# Designing a minibinder for an AP2/ERF domain-containing protein

The target is an AP2/ERF domain-containing protein: MARYYVNKNAQSNGDHEVHKYSCNWLPKIENRIYLGDFTNCRSAVNAAKKYYNKVNGCYFCSNECHTS

The starting binder is: GELVVTYMIDGRPRFVRLPADSSPREIVRAVRRAYARIPEDSPDPDRVMVERLVGGTRRTYLFAENSDRAGRYDVTVDGEVVEYPASDLAAALQ

Computed backbone of the complex, before any changes:
């Protein structure tokens, strides 16, 4: 189980990234939305899709969900 | 070398390798050059990471500009955060 967040700010391609709380690149608190506790990034991405159409995983902390 | 500077552009990492024996000043120059490449309005966290071997142990330095105190940086080493003026970032690498 890990706490996951989604970045409120989109990348140039429109993607909003999900991160674990422990990620070195976790956004500032005002720039992120808490998604819940999950055992994998796939569940976090699904939760983030309630907020944004395009969601991606962080290269470092959620690599198996990183689609580029 | 095993001295790597890492930063994020559009969700993808950029890696800059330096000679393992690079001086603190050379490392800071690379850190500042990396910062100059990050767009001001980037959605990625405005951070630059340095990884190097110190006494056979990999050490990670996270450089982040302090949003509350202009010209100051927070440097995280092994979970400990120490604040440095921009003019003295090399001290963090001693």
């Amino acid at each position: 189980m890990a706490r996951y967040y989604v970045n409120k700010n989109a990348q140039s391609n429109g993607d909003h990234e999900v991160h674990k709380y422990s990620c070195n690149w976790l956004p500032k608190i005002e720039n992120r939305i808490y998604l819940g506790d999950f055992t994998n990034c796939r569940s976090a991405v699904n939760a983030a899709k309630k907020y944004y159409n395009k969601v991606n995983g962080c290269y470092f902390c959620s690599n198996e969900c990183h689609t580029s | 070398g095993e001295l790597v500077v890492t930063y994020m552009i559009d969700g993808r990492p950029r890696f800059v390798r330096l000679p393992a024996d690079s001086s603190p000043r050379e490392i800071v120059r690379a850190v500042r050059r990396a910062y100059a490449r990050i767009p001001e309005d980037s959605p990625d966290p405005d951070r630059v990471m340095v990884e190097r071997l110190v006494g056979g142990t990999r050490r990670t330095y996270l450089f982040a500009e302090n949003s509350d105190r202009a010209g100051r940086y927070d440097v995280t080493v092994d979970g400990e955060v120490v604040e440095y003026p921009a003019s003295d970032l090399a001290a963090a690498l001693q």

Every structure and binding outcome here is a computed prediction, not a measurement.

## The binder's loops, sheet and helix

Problem 1. Binder loop residue Pro45 rests on target Trp25, and Leu62, in strand 4, on target Asn24. Are P45R and L62I together a gain, a loss or a wash?

Solution. A predicted gain. Ile62 still meets Asn24, while Arg45 has no steady partner. Some contacts elsewhere lapse, but the backbones of binder Gly11 and Glu65 now hydrogen-bond to target Gln11 and Lys28, so the binder may sit more favorably. This variant becomes the parent, on which each step builds until something outranks it.

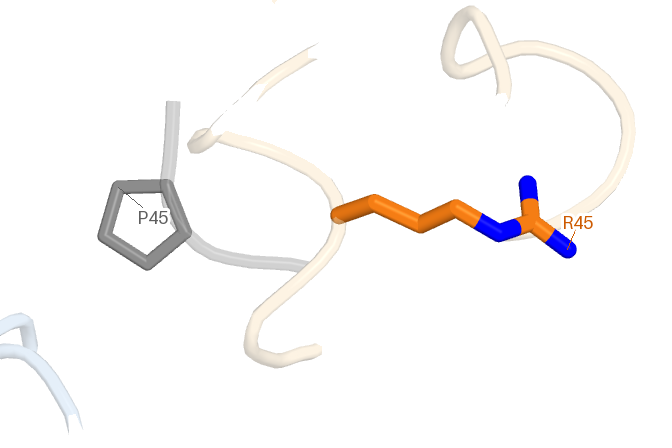
P45R, with the old binder laid onto the new pose: old side chain gray, new orange, and no target residue (otherwise blue) near enough to draw. Dashes in these pictures mark polar contacts in a single prediction; the description keeps to bonds found in a majority of the models.

Problem 2. In the binder's sheet, Met8 touches target Trp25 and Phe60, Pro13 target Tyr59 and Phe60, and Met49 target Asn24 and Trp25. Its loop residue Asp44 hydrogen-bonds to target Gln11. Is combining M8V, P13L, D44H and M49Q affinity-enhancing, affinity-reducing or neutral?

Solution. Strongly affinity-reducing, by prediction. No reliable complex emerges. Disrupted packing against the target's aromatic rings is plausible, but no single substitution can be blamed.

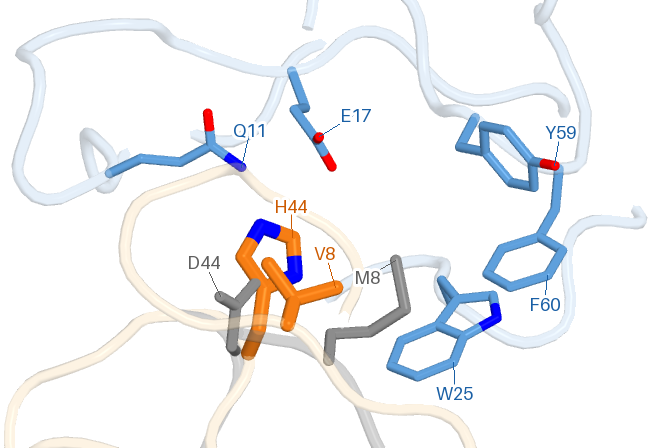
D44H and M8V, with target Gln11, Glu17, Trp25, Tyr59 and Phe60.

Problem 3. Ala36, in the binder's first helix, has no steady target contact. Is binding lost with A36R?

Solution. No, predicted binding improves, and A36R joins the parent. Arg36 finds no lasting partner either, so contacts do not explain the gain.

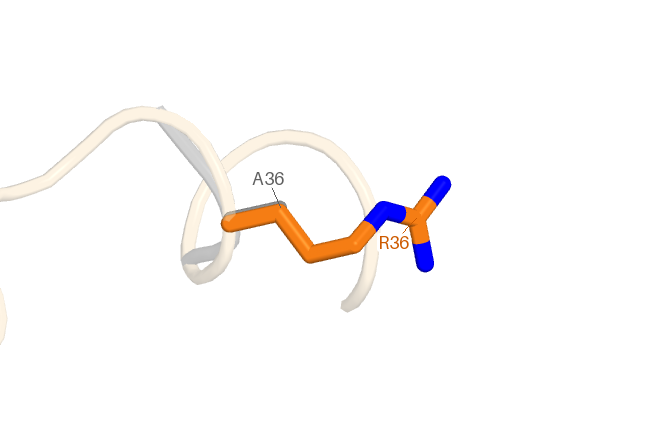
A36R, with no target residue near enough to draw.

Problem 4. Binder Met8 lies against target Trp25 and Phe60, and loop residue Asp10 hydrogen-bonds to target Ser12. In binder strand 2, Arg12 grazes target His66 and Ser68, while Phe15 meets target Phe60. M8I, D10H, R12G and F15I: gain, loss or wash?

Solution. A large predicted loss, with no convincing docking arrangement. The branched isoleucines may fit the aromatic surface poorly, and glycine may loosen the strand.

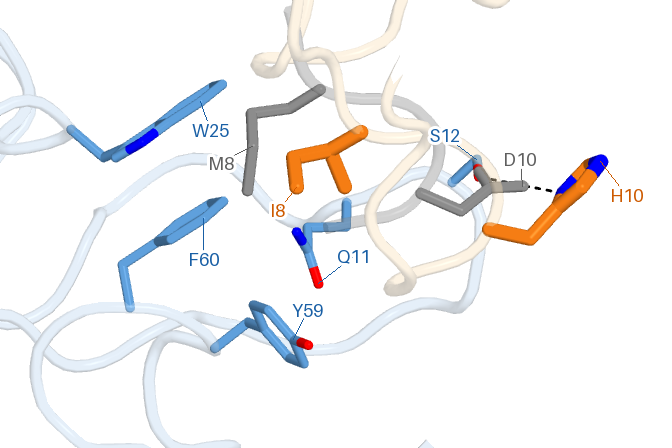
M8I and D10H, with target Gln11, Ser12, Trp25, Tyr59 and Phe60.

## Target Phe60, Gln11 and the periphery

Problem 5. Binder Phe15 leans on target Phe60, while binder loop residue Glu40 has no regular partner. How would you classify F15Y with E40R?

Solution. Affinity-reducing in the model. Tyr15 only brushes Phe60, and binder Arg47 loses its hydrogen bond to the target's Asn24 backbone. These losses may outweigh a new bond from binder Asp46 to target Asn31.

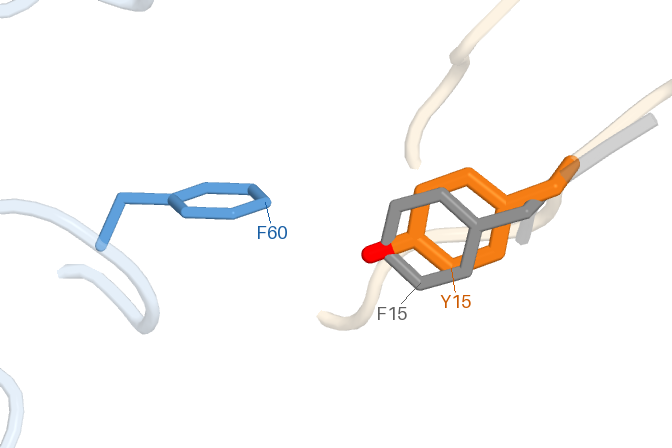
F15Y beside target Phe60.

Problem 6. Arg72, in binder strand 5, makes no sustained contact with the target. Is binding lost with R72Y?

Solution. Yes, predicted binding declines. Tyr72 does not engage the target either, leaving the cause unclear.

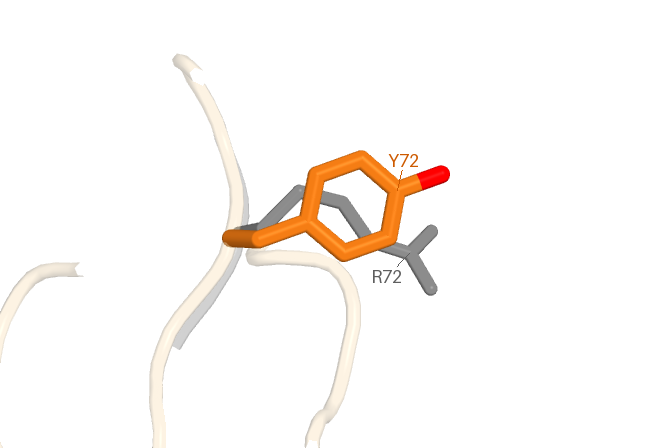
R72Y, with no target residue within drawing range.

Problem 7. Tyr7, in binder strand 1, skims target Trp25, and binder loop residue Pro43 nestles against target Asn9, Ala10 and Gln11. Do Y7F and P43K bring a gain, a loss or neither?

Solution. A large computed loss. Phe7 still skims Trp25, and Lys43 forms a salt bridge with target Glu17 but leaves Ala10. Target Gln11 loses hydrogen bonds to binder Gly11 and Asp44, gaining one to Asp10. The charge pair apparently cannot compensate for the rearrangement.

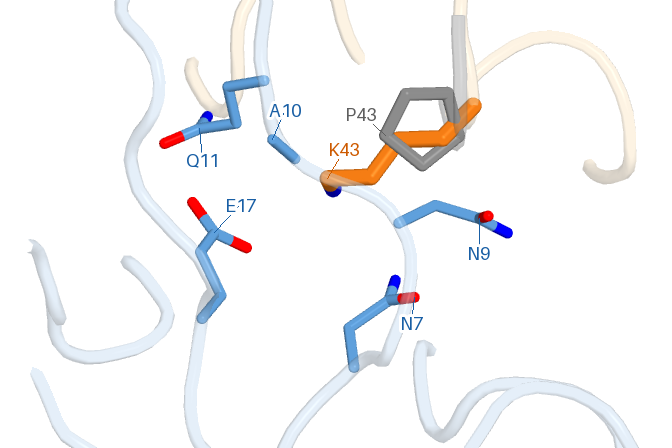
P43K, with target Asn7, Asn9, Ala10, Gln11 and Glu17.

Problem 8. In a binder loop, Asp44 bonds to target Gln11, and Asp46 holds target Lys28 through hydrogen bonds and a salt bridge. In strand 4, Ile62 and, faintly, Thr60 touch target Asn24. Do D44K, D46E, T60W and I62Y enhance affinity, reduce it or leave it alone?

Solution. They sharply reduce predicted affinity, and the binder's placement becomes uncertain. The short aspartates may suit their polar partners better, and the new rings could crowd Asn24.

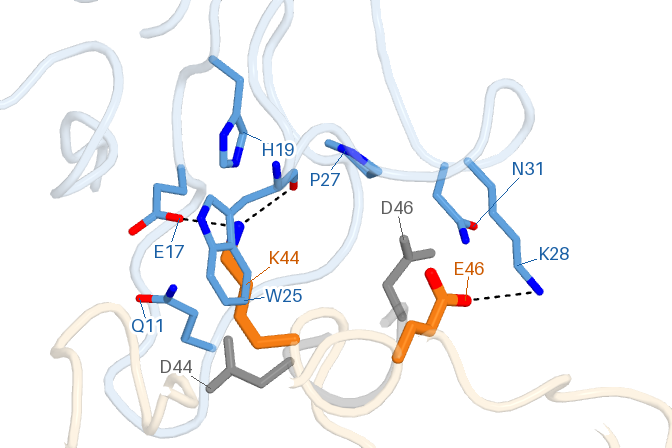
D46E and D44K, with target residues including Gln11, Glu17 and Lys28.

Problem 9. Binder Asp10 and Asp44 hydrogen-bond to target Ser12 and Gln11, respectively. Binder Arg12 grazes target His66 and Ser68, and Phe15 meets target Phe60. Is binding lost with D10I, R12V, F15I and D44H?

Solution. Yes, predicted binding falls steeply, with no dependable complex. Isoleucine cannot reproduce Asp10's side-chain hydrogen bond, which is one of several possible causes.

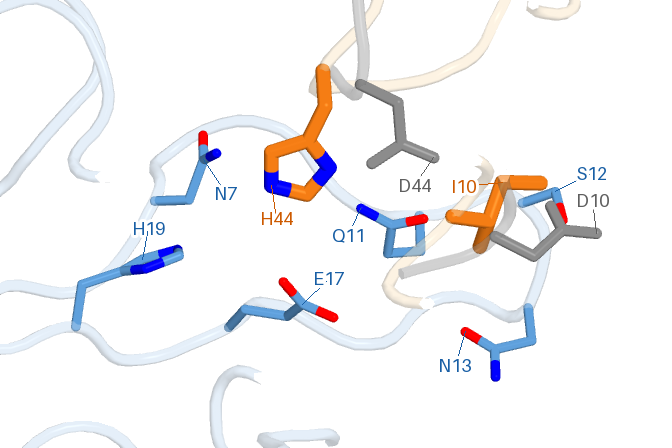
D44H and D10I laid onto the parent's pose, with target residues including Gln11, Ser12 and Glu17.

Problem 10. Binder Phe15 contacts target Phe60, whereas the binder's helical Tyr35 and loop residues Glu40 and Ala70 lack steady target partners. F15Y, Y35F, E40R and A70P: gain, loss or wash?

Solution. A predicted gain, and all four enter the parent. Tyr15 touches Phe60 lightly, and the others stay unengaged. Since F15Y with E40R fared worse in step 5, Y35F, A70P or both make the difference. Contacts do not show how, though an effect on the binder's fold is conceivable.

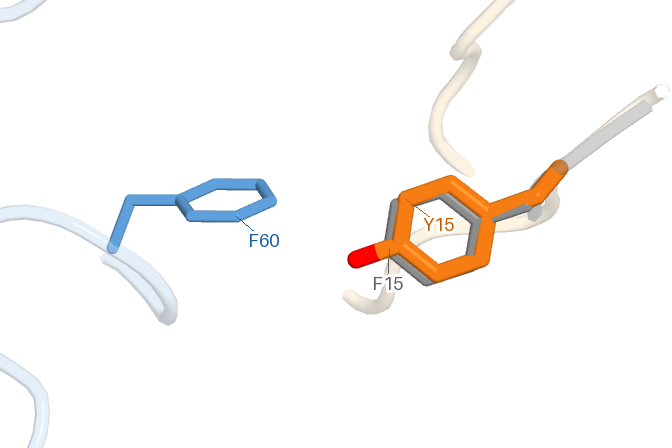
F15Y beside target Phe60.

## The target's Trp25 face and Asn9 loop

Problem 11. Binder Met8 spans target Trp25 and Phe60, while Pro43 lies along target Asn9, Ala10 and Gln11. Is M8Y with P43S affinity-enhancing, affinity-reducing or neutral?

Solution. Heavily affinity-reducing in the model, which cannot place the binder reliably. Flexible methionine may fit against those rings in a way tyrosine cannot, though this step alone does not separate the substitutions.

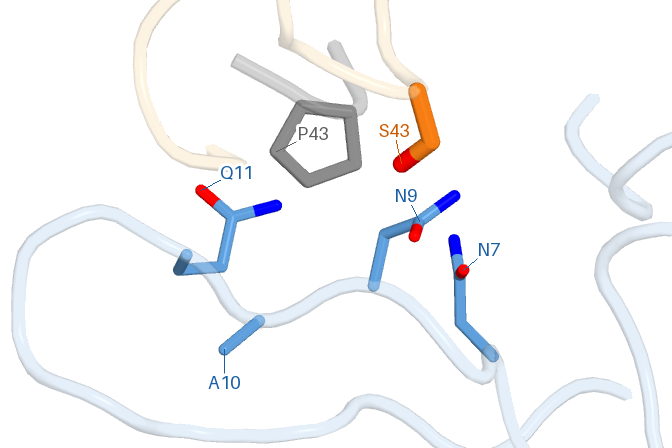
P43S laid onto the parent's pose, with target Asn7, Asn9, Ala10 and Gln11.

Problem 12. Met49, in binder strand 3, presses against target Asn24 and Trp25. Is binding lost with M49Y?

Solution. Yes, predicted binding drops greatly. Tyr49 keeps both partners and adds a hydrogen bond to Asn24, so the contacts offer no explanation. Perhaps the rigid ring fits less comfortably than a pliable chain.

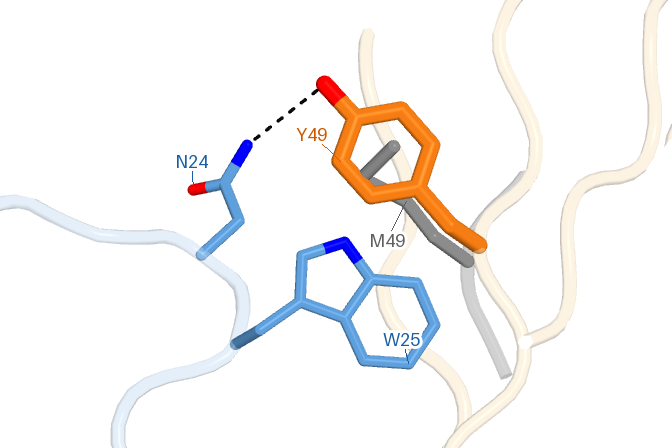
M49Y, with target Asn24 and Trp25.

Problem 13. Return to binder Pro43, against target Asn9, Ala10 and Gln11. Is P43S alone a gain, a loss or a wash?

Solution. A predicted loss. Ser43 hydrogen-bonds to the backbone of that stretch but stays closely packed only against Asn9, and bonds elsewhere reshuffle, with binder Gly11 releasing target Gln11. Proline's shape and rigidity seem worth more than extra polar bonds. The steeper fall in step 11 suggests that M8Y does further harm.

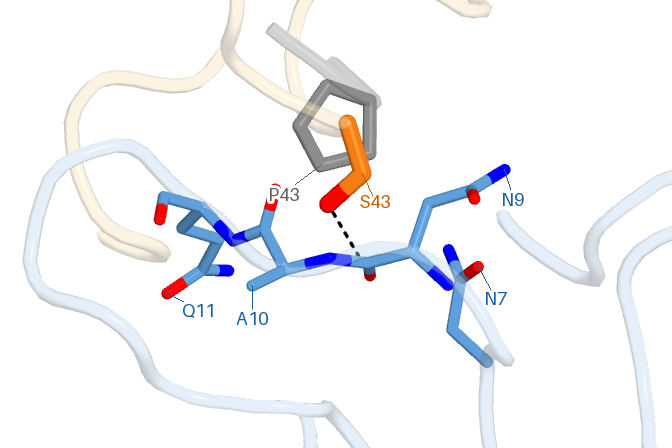
P43S, with target Asn7, Asn9, Ala10 and Gln11.

Problem 14. Pro13, in binder strand 2, sits against target Tyr59 and Phe60. Would you class P13M as enhancing, reducing or neutral?

Solution. It greatly reduces predicted affinity, leaving no trustworthy complex. Proline's compact ring often stacks well on aromatic side chains, and methionine probably supplies neither that fit nor the backbone restraint.

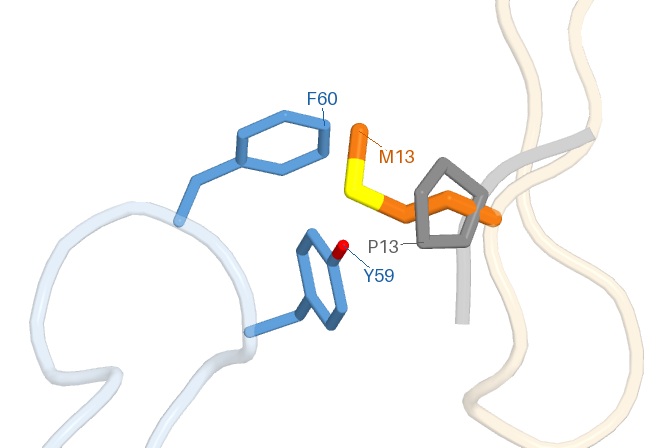
P13M laid onto the parent's pose, with target Tyr59 and Phe60.

Problem 15. In binder strand 1, Thr6 and, marginally, Tyr7 touch target Trp25. Binder loop residue Arg47 also lies on Trp25 and hydrogen-bonds to the backbone of target Asn24 and Leu26, while binder Thr60 brushes Asn24. Is binding lost with T6F, Y7V, R47I and T60S?

Solution. Yes, modelled binding declines severely, and no credible arrangement is found. Isoleucine cannot donate arginine's side-chain hydrogen bonds, and phenylalanine may crowd Trp25, but the causes remain entangled.

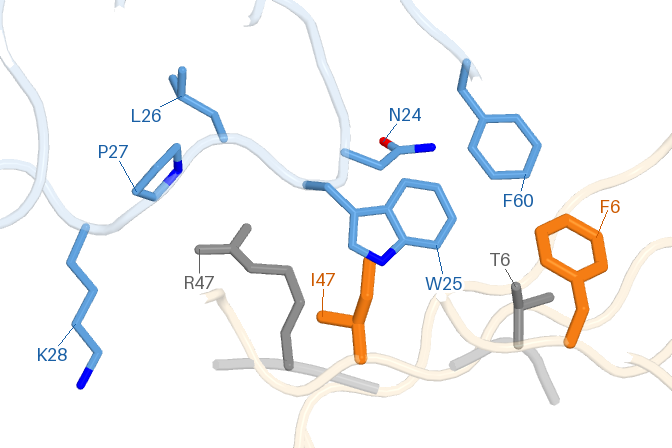
R47I and T6F, with target residues including Asn24, Trp25, Leu26 and Phe60.

Problem 16. Binder Thr6 abuts target Trp25, and Pro43 covers target Asn9, Ala10 and Gln11. T6V with P43T: gain, loss or wash?

Solution. A large predicted loss. Val6 only grazes target Trp25 and Phe60. Thr43 hydrogen-bonds to target Asn7 but gives up Ala10, and binder Gly11 again releases target Gln11. Looser packing at either position could be responsible.

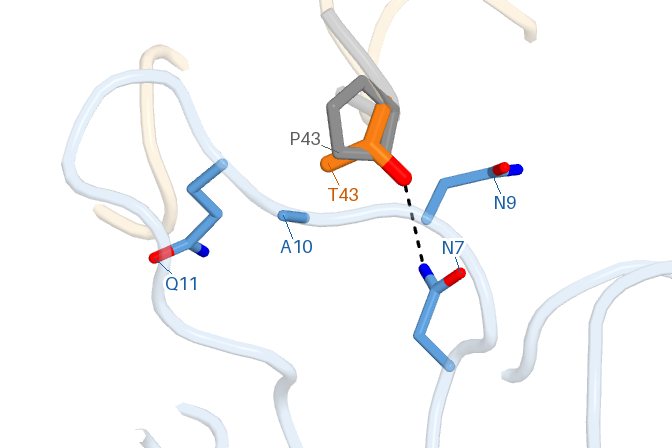
P43T, with target Asn7, Asn9, Ala10 and Gln11.

## The whole interface

The best design comes from step 10 and carries F15Y, Y35F, A36R, E40R, P45R, L62I and A70P. It is predicted to bind far better than the start, with a confidently modelled interface.

Its sequence is: GELVVTYMIDGRPRYVRLPADSSPREIVRAVRRAFRRIPRDSPDRDRVMVERLVGGTRRTYIFAENSDRPGRYDVTVDGEVVEYPASDLAAALQ

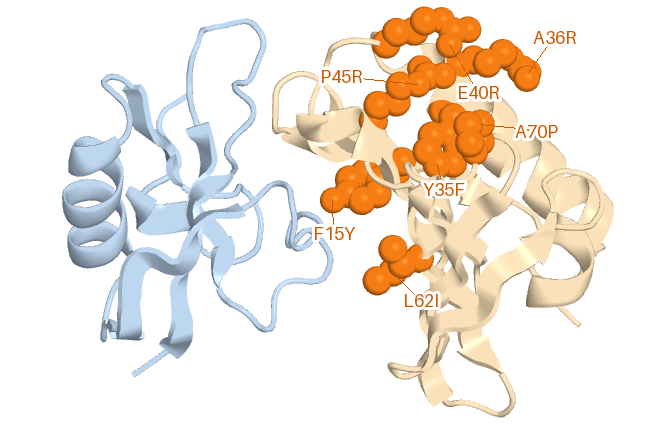
The final complex, with the target pale blue, the binder pale orange and side chains that differ from the start as orange spheres.

What does this target want? Over its aromatic Trp25, Tyr59 and Phe60 and nearby Asn24, the predictions favor compact or flexible, largely nonpolar binder side chains: Thr6, Met8, Pro13, Met49 and Ile62. Against the target's Asn9 to Gln11 loop, they favor proline at binder position 43. Single substitutions support Pro13, Pro43 and Met49 most directly.

Around that core, the favored design places hydrogen-bonding groups. Binder Asp10 meets target Ser12, Asp44 and the Gly11 backbone meet target Gln11, and Arg47 reaches the backbone of target Asn24 and Leu26. Binder Arg12, Glu65 and Ser67 add bonds to target Ser68, Lys28 and Glu30, respectively.

The predictions disfavor tyrosine in place of either methionine, replacing either of those prolines, and trading close packing for an extra hydrogen bond or salt bridge. They favor preserving the core and varying its surroundings, where the gains arise, often for reasons the contacts do not reveal.